Student: A phenylalanine stands out at one end of this site, which stretches across helices bearing both oily and charged side chains. The protein is glutamyl-tRNA amidotransferase from Candidatus Azambacteria, possibly just one domain, and the binder is a 92-residue minibinder.

Target: MEGNLYRKIEADIKHAFKTGDALRRSVLVMLKSAIANKAIENREKDAAPSDQMVQDLVSIEVKRRRDTMAQYEAAGRADLAEKEKQELAILMDFLPQQLTEEEIASLVDLAVLETKAQGEKDFGKVMGALASKIKGRADGAAVSKIVKAKLLG

Starting binder: GPPGEAEEAIRLIEREFERRLDELEREEQEFDRAIEEALKALAEDDGDDEALYRLAQIEANGYIYFRRDLSKVVKEFDERLKRVARLLRRLG

Tutor: That phenylalanine is the target's F17, and the binder meets the site mostly with its second helix. All structures and binding changes here are a model's predictions, not measurements. Each candidate adds mutations to the incumbent, the best binder so far, and is compared with it.

Student: Is binding lost with Q57L/A60E/V74A?

Tutor: Yes, predicted binding declines, and the binder has no reliable placement. Its A60 rests against target V29, which Q57 grazes, and V74 meets target Y72. Glutamate may put a charge against an oily surface while alanine gives up contact, but the effects can't be separated.

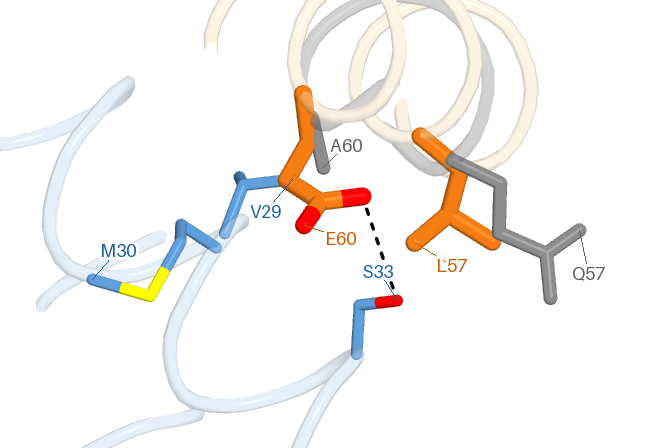
Binder mutations A60E and Q57L near target V29, M30 and S33, with old side chains gray, new ones orange and target residues blue. These views use one predicted model apiece and draw its polar contacts as dashes; the description keeps to bonds found in a majority of the models.

Student: What's your best estimate: does S71R/A85R strengthen, weaken or preserve binding?

Tutor: Strengthens, by this estimate. R71 gives up serine's side-chain hydrogen bond to target Q71, keeps the backbone one, and lies against target T68 and Y72. Its longer reach plausibly helps. R85 makes no lasting contact, though its contribution isn't isolated. Both mutations carry forward.

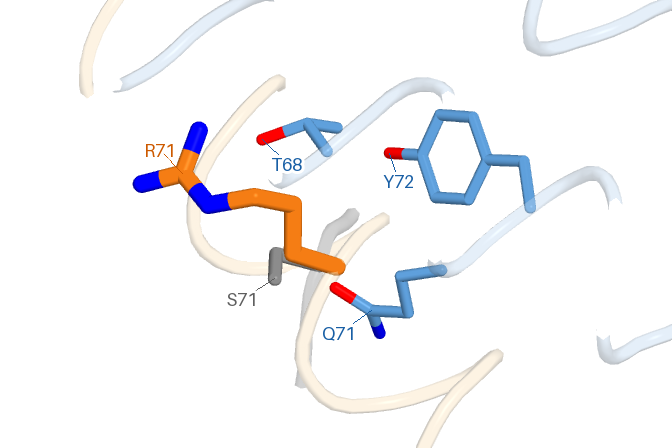
Binder S71R beside target T68, Q71 and Y72.

Student: Is the E59S/R67H version a better binder than the incumbent?

Tutor: No, it's predicted to be far poorer, with no clear docking position. In the incumbent, E59 forms a salt bridge with target R25, and R67 pairs with target E84 and E87 despite the nearby positive R65. Serine and a mostly neutral histidine probably sustain neither pairing.

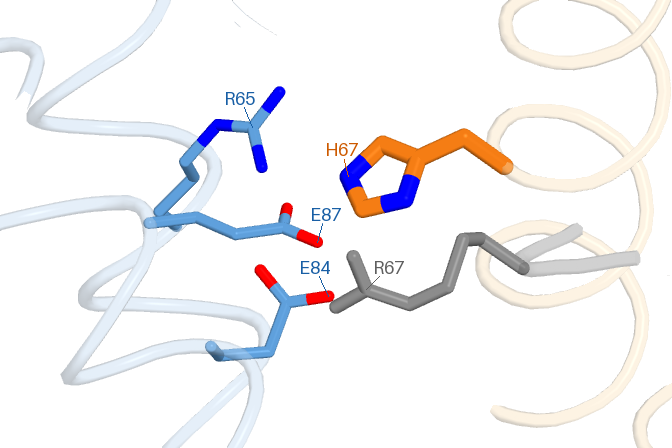
Binder R67H beside target R65, E84 and E87.

Student: Does Q57E/R67Q cost binding?

Tutor: Yes, predicted binding falls steeply, and the complex becomes uncertain. Glutamine at 67 can hydrogen-bond but offers the target's glutamates no charge. Q57E also places an acid where the binder touches target V29.

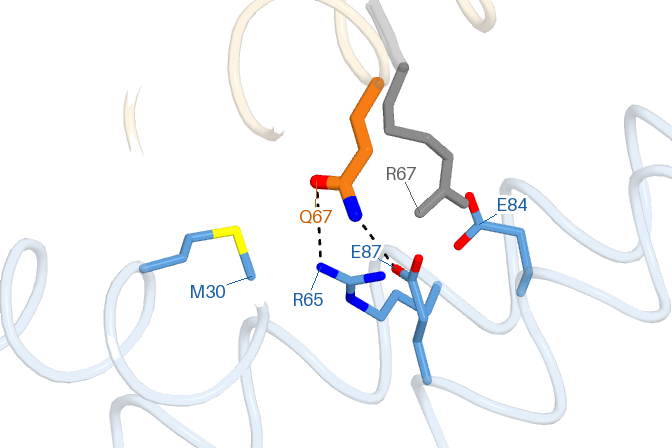
Binder R67Q with target M30, R65, E84 and E87.

Student: Would you expect L52E/R67N to strengthen, weaken or preserve binding?

Tutor: Weaken it greatly, by this estimate, leaving no dependable arrangement. Asparagine is short and neutral, ill suited to reaching target E84 and E87. Meanwhile, an acid replaces the leucine against target F17. Either could be responsible.

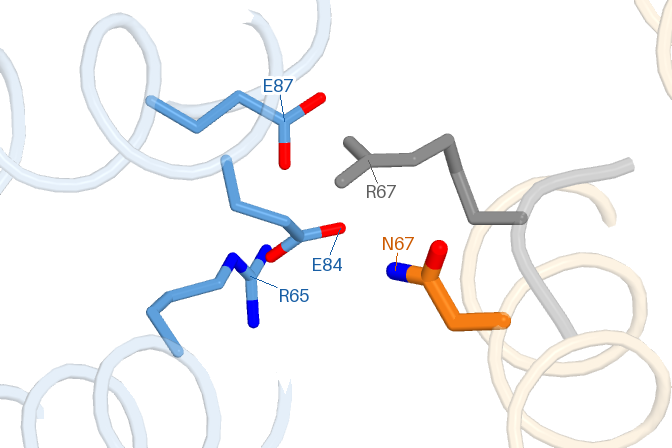
Binder R67N near target R65, E84 and E87.

Student: Does L52V/R67Y/L70M make a better binder?

Tutor: No, a much poorer one in the prediction, which can't settle on a placement. Valine shortens the reach toward target F17, tyrosine removes the charge at 67, and methionine reshapes the contact L70 makes with target Y72 and L80.

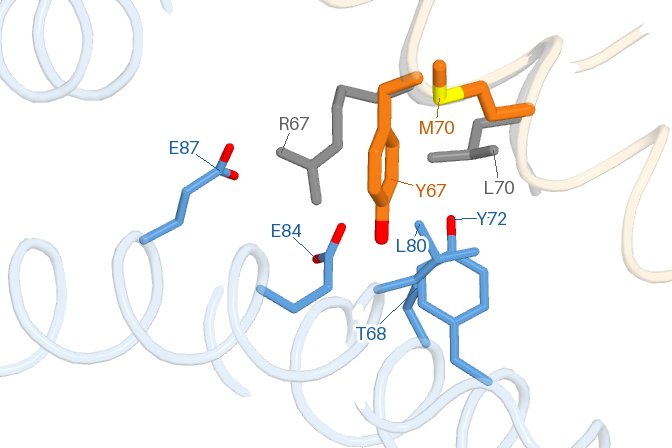
Binder R67Y and L70M, overlaid on the earlier design's pose, with target T68, Y72, L80, E84 and E87.

Student: Is binding lost with A56F/R67L?

Tutor: Yes, it's predicted to drop sharply, and the docking is unresolved. A56 sits against target F17 and R25, where a rigid ring might crowd the interface. But leucine also can't form salt bridges at 67, so phenylalanine can't be judged alone.

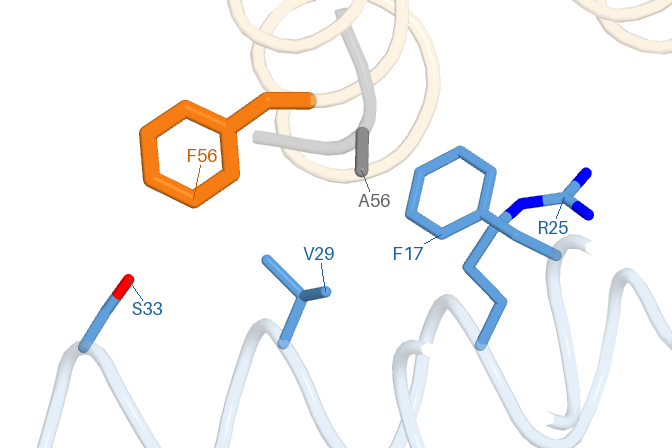
Binder A56F, overlaid on the earlier design's pose, with target F17, R25, V29 and S33.

Student: What's your estimate for F17A/L70F: stronger, weaker or unchanged?

Tutor: Much weaker, by this estimate, with no trustworthy complex. This F17 is the binder's own, on its first helix, and only brushes target R77. Removing it might loosen the binder's fold, while a ring at 70 may fit poorly against target Y72 and L80.

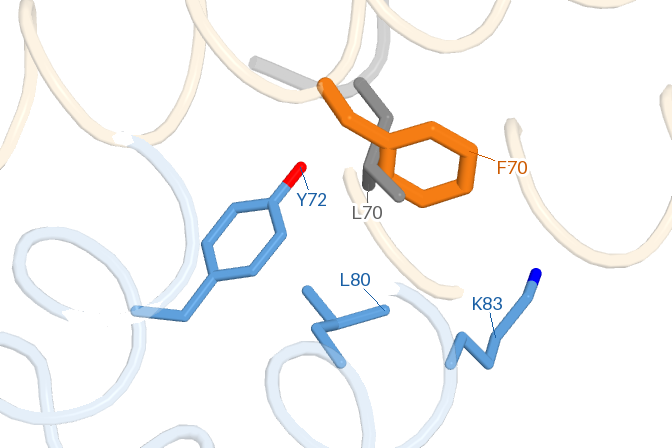
Binder L70F beside target Y72, L80 and K83.

Student: Is E28L/A56T/E59Q better than the incumbent?

Tutor: No, it's predicted to be far poorer, and its position is in doubt. The mutations remove the acids that pair binder E28 with target K83 and binder E59 with target R25. Threonine also adds a branched, polar group beside target F17.

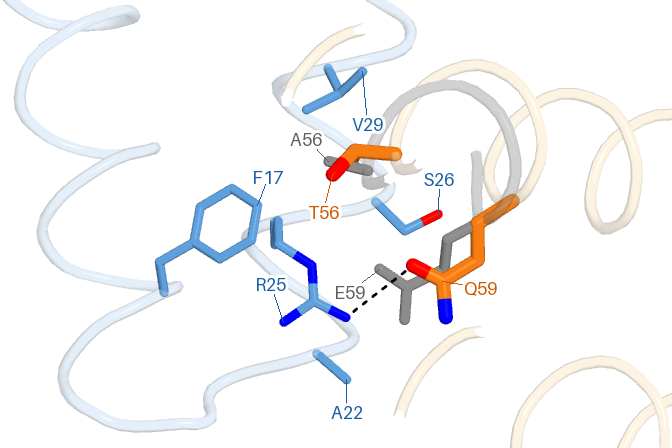
Binder A56T and E59Q with target F17, A22, R25, S26 and V29.

Student: Does binding suffer with Y53D/E59W/Y63T?

Tutor: Yes, predicted binding declines, though the binder still docks. D53 turns tyrosine's contact with target K32 into a salt bridge. W59 lies against target F17 and R25 without glutamate's salt bridge, and position 63 moves from target S26 to M30. Binder L52 and A56 lose target F17, and I64 loses M30. The new contacts, including a hydrogen bond from binder Q57 to target S33, apparently don't compensate.

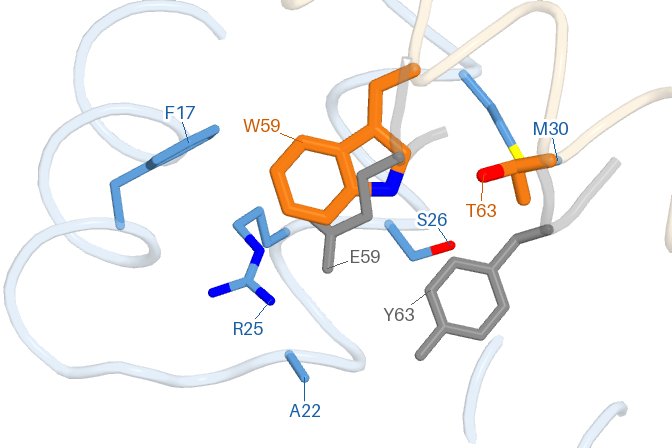
Binder E59W and Y63T with target F17, A22, R25, S26 and M30.

Student: By your estimate, does Q57I/R67H strengthen, weaken or preserve binding?

Tutor: Weakens it severely, by this estimate, and no placement is convincing. Isoleucine might seem to suit target V29, but it comes with another loss of the charge facing target E84 and E87. That recurring loss is the likeliest explanation.

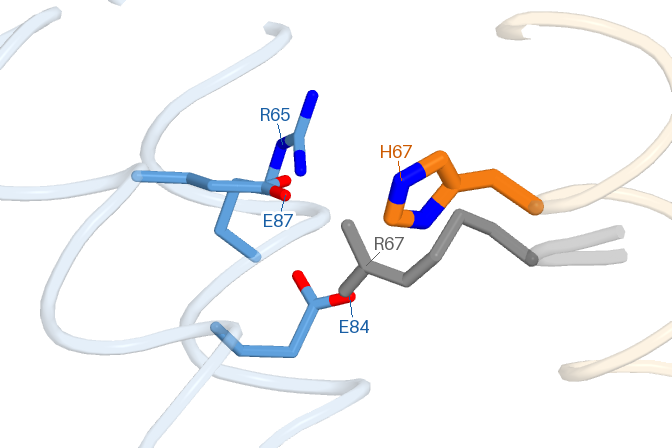
Binder R67H facing target R65, E84 and E87.

Student: Is the A56M/D78L version the better binder?

Tutor: Yes, it's predicted to be better. Position 56 trades target F17 and R25 for I13 and V29, an oily patch that suits flexible methionine. Where D78 touched target A75, leucine covers Q71 and A74 too. Binder E59 gains a hydrogen bond to target S26, although R71 lets go of target Q71 and Y72. Added nonpolar contact probably helps, but the credit can't be divided. This becomes the incumbent.

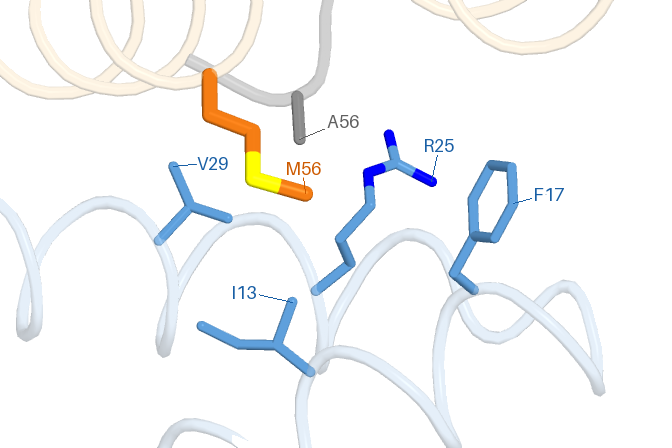
Binder A56M among target I13, F17, R25 and V29.

Student: Is binding lost with A43S/R71Q?

Tutor: No, it's preserved in the prediction. Position 43 only skims target F17 either way. Glutamine at 71 keeps the contact with target T68, adds a hydrogen bond to it, and removes a positive charge near target R64. Arginine seems dispensable here, but with no clear gain the incumbent stays.

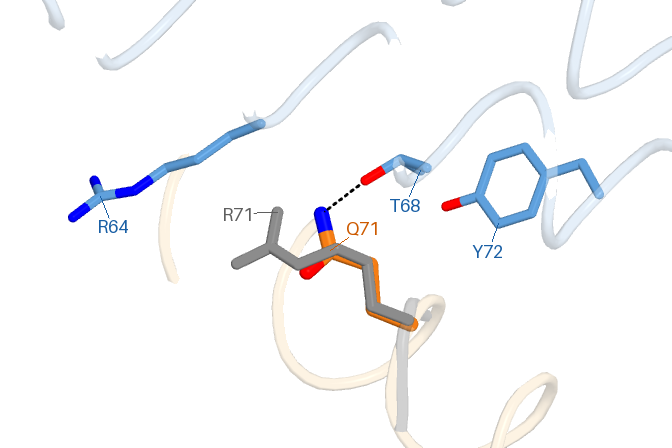
Binder R71Q near target R64, T68 and Y72.

Student: Which way would you estimate Y63G/R71V moves binding?

Tutor: Far downward, by this estimate, with no secure docking. Binder Y63 now covers target S26, V27 and M30 and hydrogen-bonds to R65 and E87. Glycine offers none of that and tends to destabilize helices. Valine at 71 may also fall short of target T68.

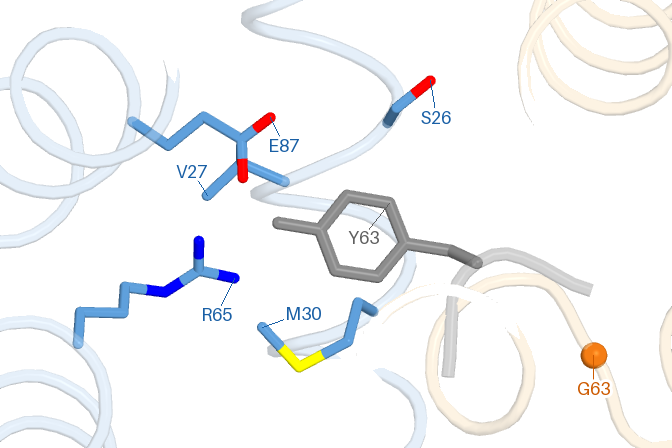
Binder Y63G, overlaid on the earlier design's pose, with target S26, V27, M30, R65 and E87.

Student: Does E59D/Y63I beat the incumbent?

Tutor: No, it's predicted to bind far more poorly, in no well-defined position. Aspartate keeps the charge but is shorter, perhaps too short for target R25 and S26. Isoleucine can't reproduce tyrosine's hydrogen bonds.

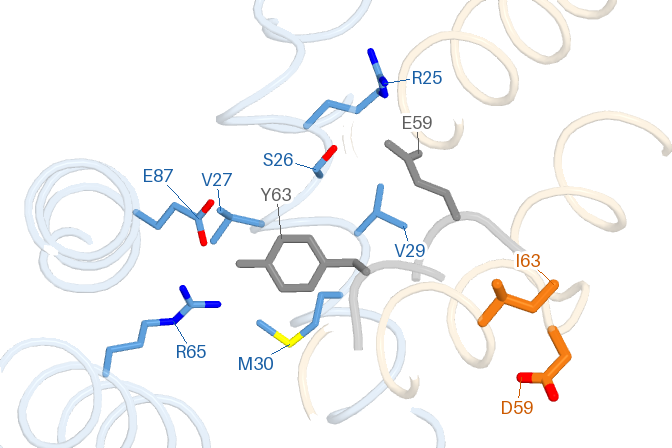
Binder Y63I and E59D, overlaid on the earlier design's pose, with target R25, S26, V27, V29, M30, R65 and E87.

Student: Does I35W/L39H/F77L lose binding?

Tutor: Yes, the predicted decline is large and the arrangement unclear. On the binder's first helix, histidine puts a polar ring where L39 meets target F17 and R25, and tryptophan adds bulk where I35 just reaches R25. F77L shrinks a side chain touching target A75. Disturbed packing within the binder could contribute too.

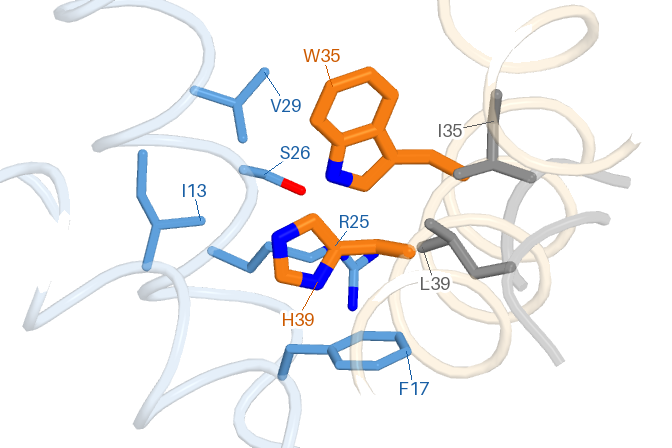
Binder L39H and I35W with target I13, F17, R25, S26 and V29.

Student: Your best estimate for E18D/Y63R/R67K: strengthened, weakened or preserved?

Tutor: Strengthened, by this estimate, so all three carry forward. K67 keeps the salt bridges to target E84 and E87, touches M30, and no longer sits near the positive K83. R63 gives up tyrosine's hydrogen bonds but forms one to target S26, as binder E59 loses its own, and still lies against M30. It also approaches the positive target R25.

Position 18 has no stable contact before or after, while binder E25 gains a salt bridge to target R77, albeit near the acidic D79. These mixed changes don't single out a cause, but lysine fits the idea that 67 needs a positive charge.

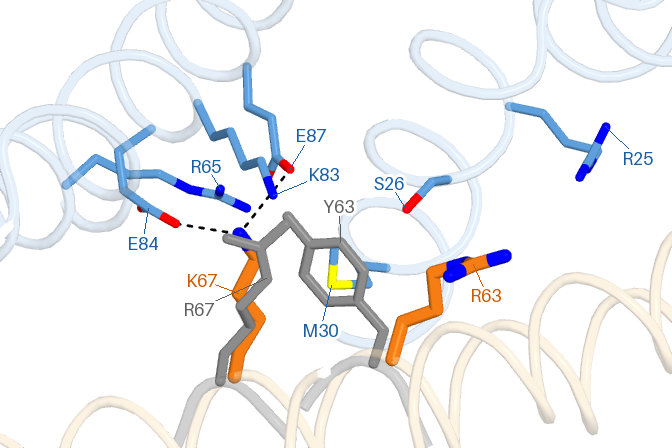
Binder Y63R and R67K with target R25, S26, M30, R65, K83, E84 and E87.

Student: Is the L70F/V74K version better than the incumbent?

Tutor: No, it's predicted to be far poorer, with no credible placement. Phenylalanine again replaces the leucine against target Y72 and L80, and lysine brings a charge to where valine meets target Q71 and Y72. Either could spoil that snug patch.

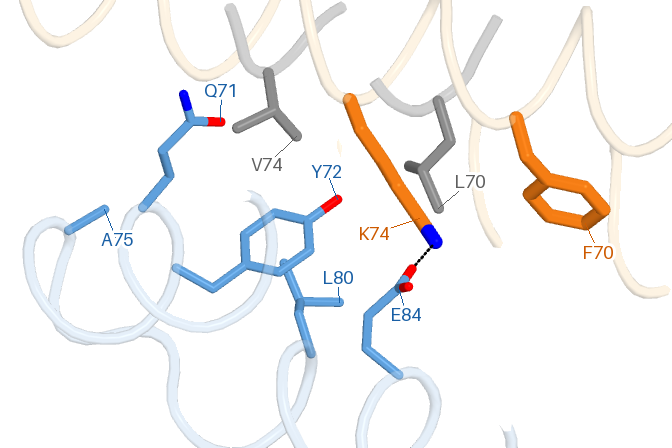
Binder V74K and L70F with target Q71, Y72, A75, L80 and E84.

Student: Which design comes out best overall?

Tutor: The one carrying E18D/A56M/Y63R/R67K/S71R/D78L/A85R. It's predicted to bind far better than the start, with a confidently modelled interface.

Final binder: GPPGEAEEAIRLIEREFDRRLDELEREEQEFDRAIEEALKALAEDDGDDEALYRLMQIEANGRIYFKRDLRKVVKEFLERLKRVRRLLRRLG

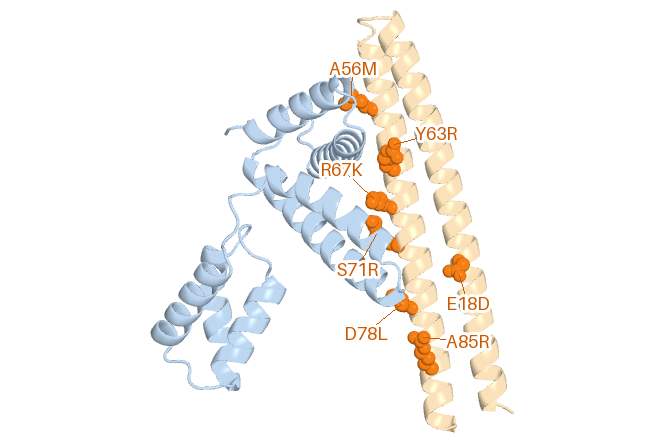
The final complex, with the target pale blue, the binder pale orange and side chains that differ from the start as orange spheres.

Student: So what does this target want from a binder?

Tutor: The predictions favor charged pairs in the middle with nonpolar contacts on either side. The clearest preference is arginine or lysine at binder 67, facing target E84 and E87. Glutamate at 59 is favored for target R25, and a long hydrogen-bonding side chain at 63, tyrosine or arginine, for the surface around target S26 and M30.

On one side, binder L39, L52, M56 and a small A60 cover target I13, F17 and V29. On the other, binder L70, V74, F77 and L78 cover target Y72, L80 and the stretch around A75. Binder 71 accepts arginine or glutamine against target T68.

Since the mutations come in groups, individual preferences remain inferences. Still, the predictions argue against neutralizing 67, shortening or neutralizing 59, shrinking 63, putting a ring at 70, or introducing charges at 52, 60 or 74.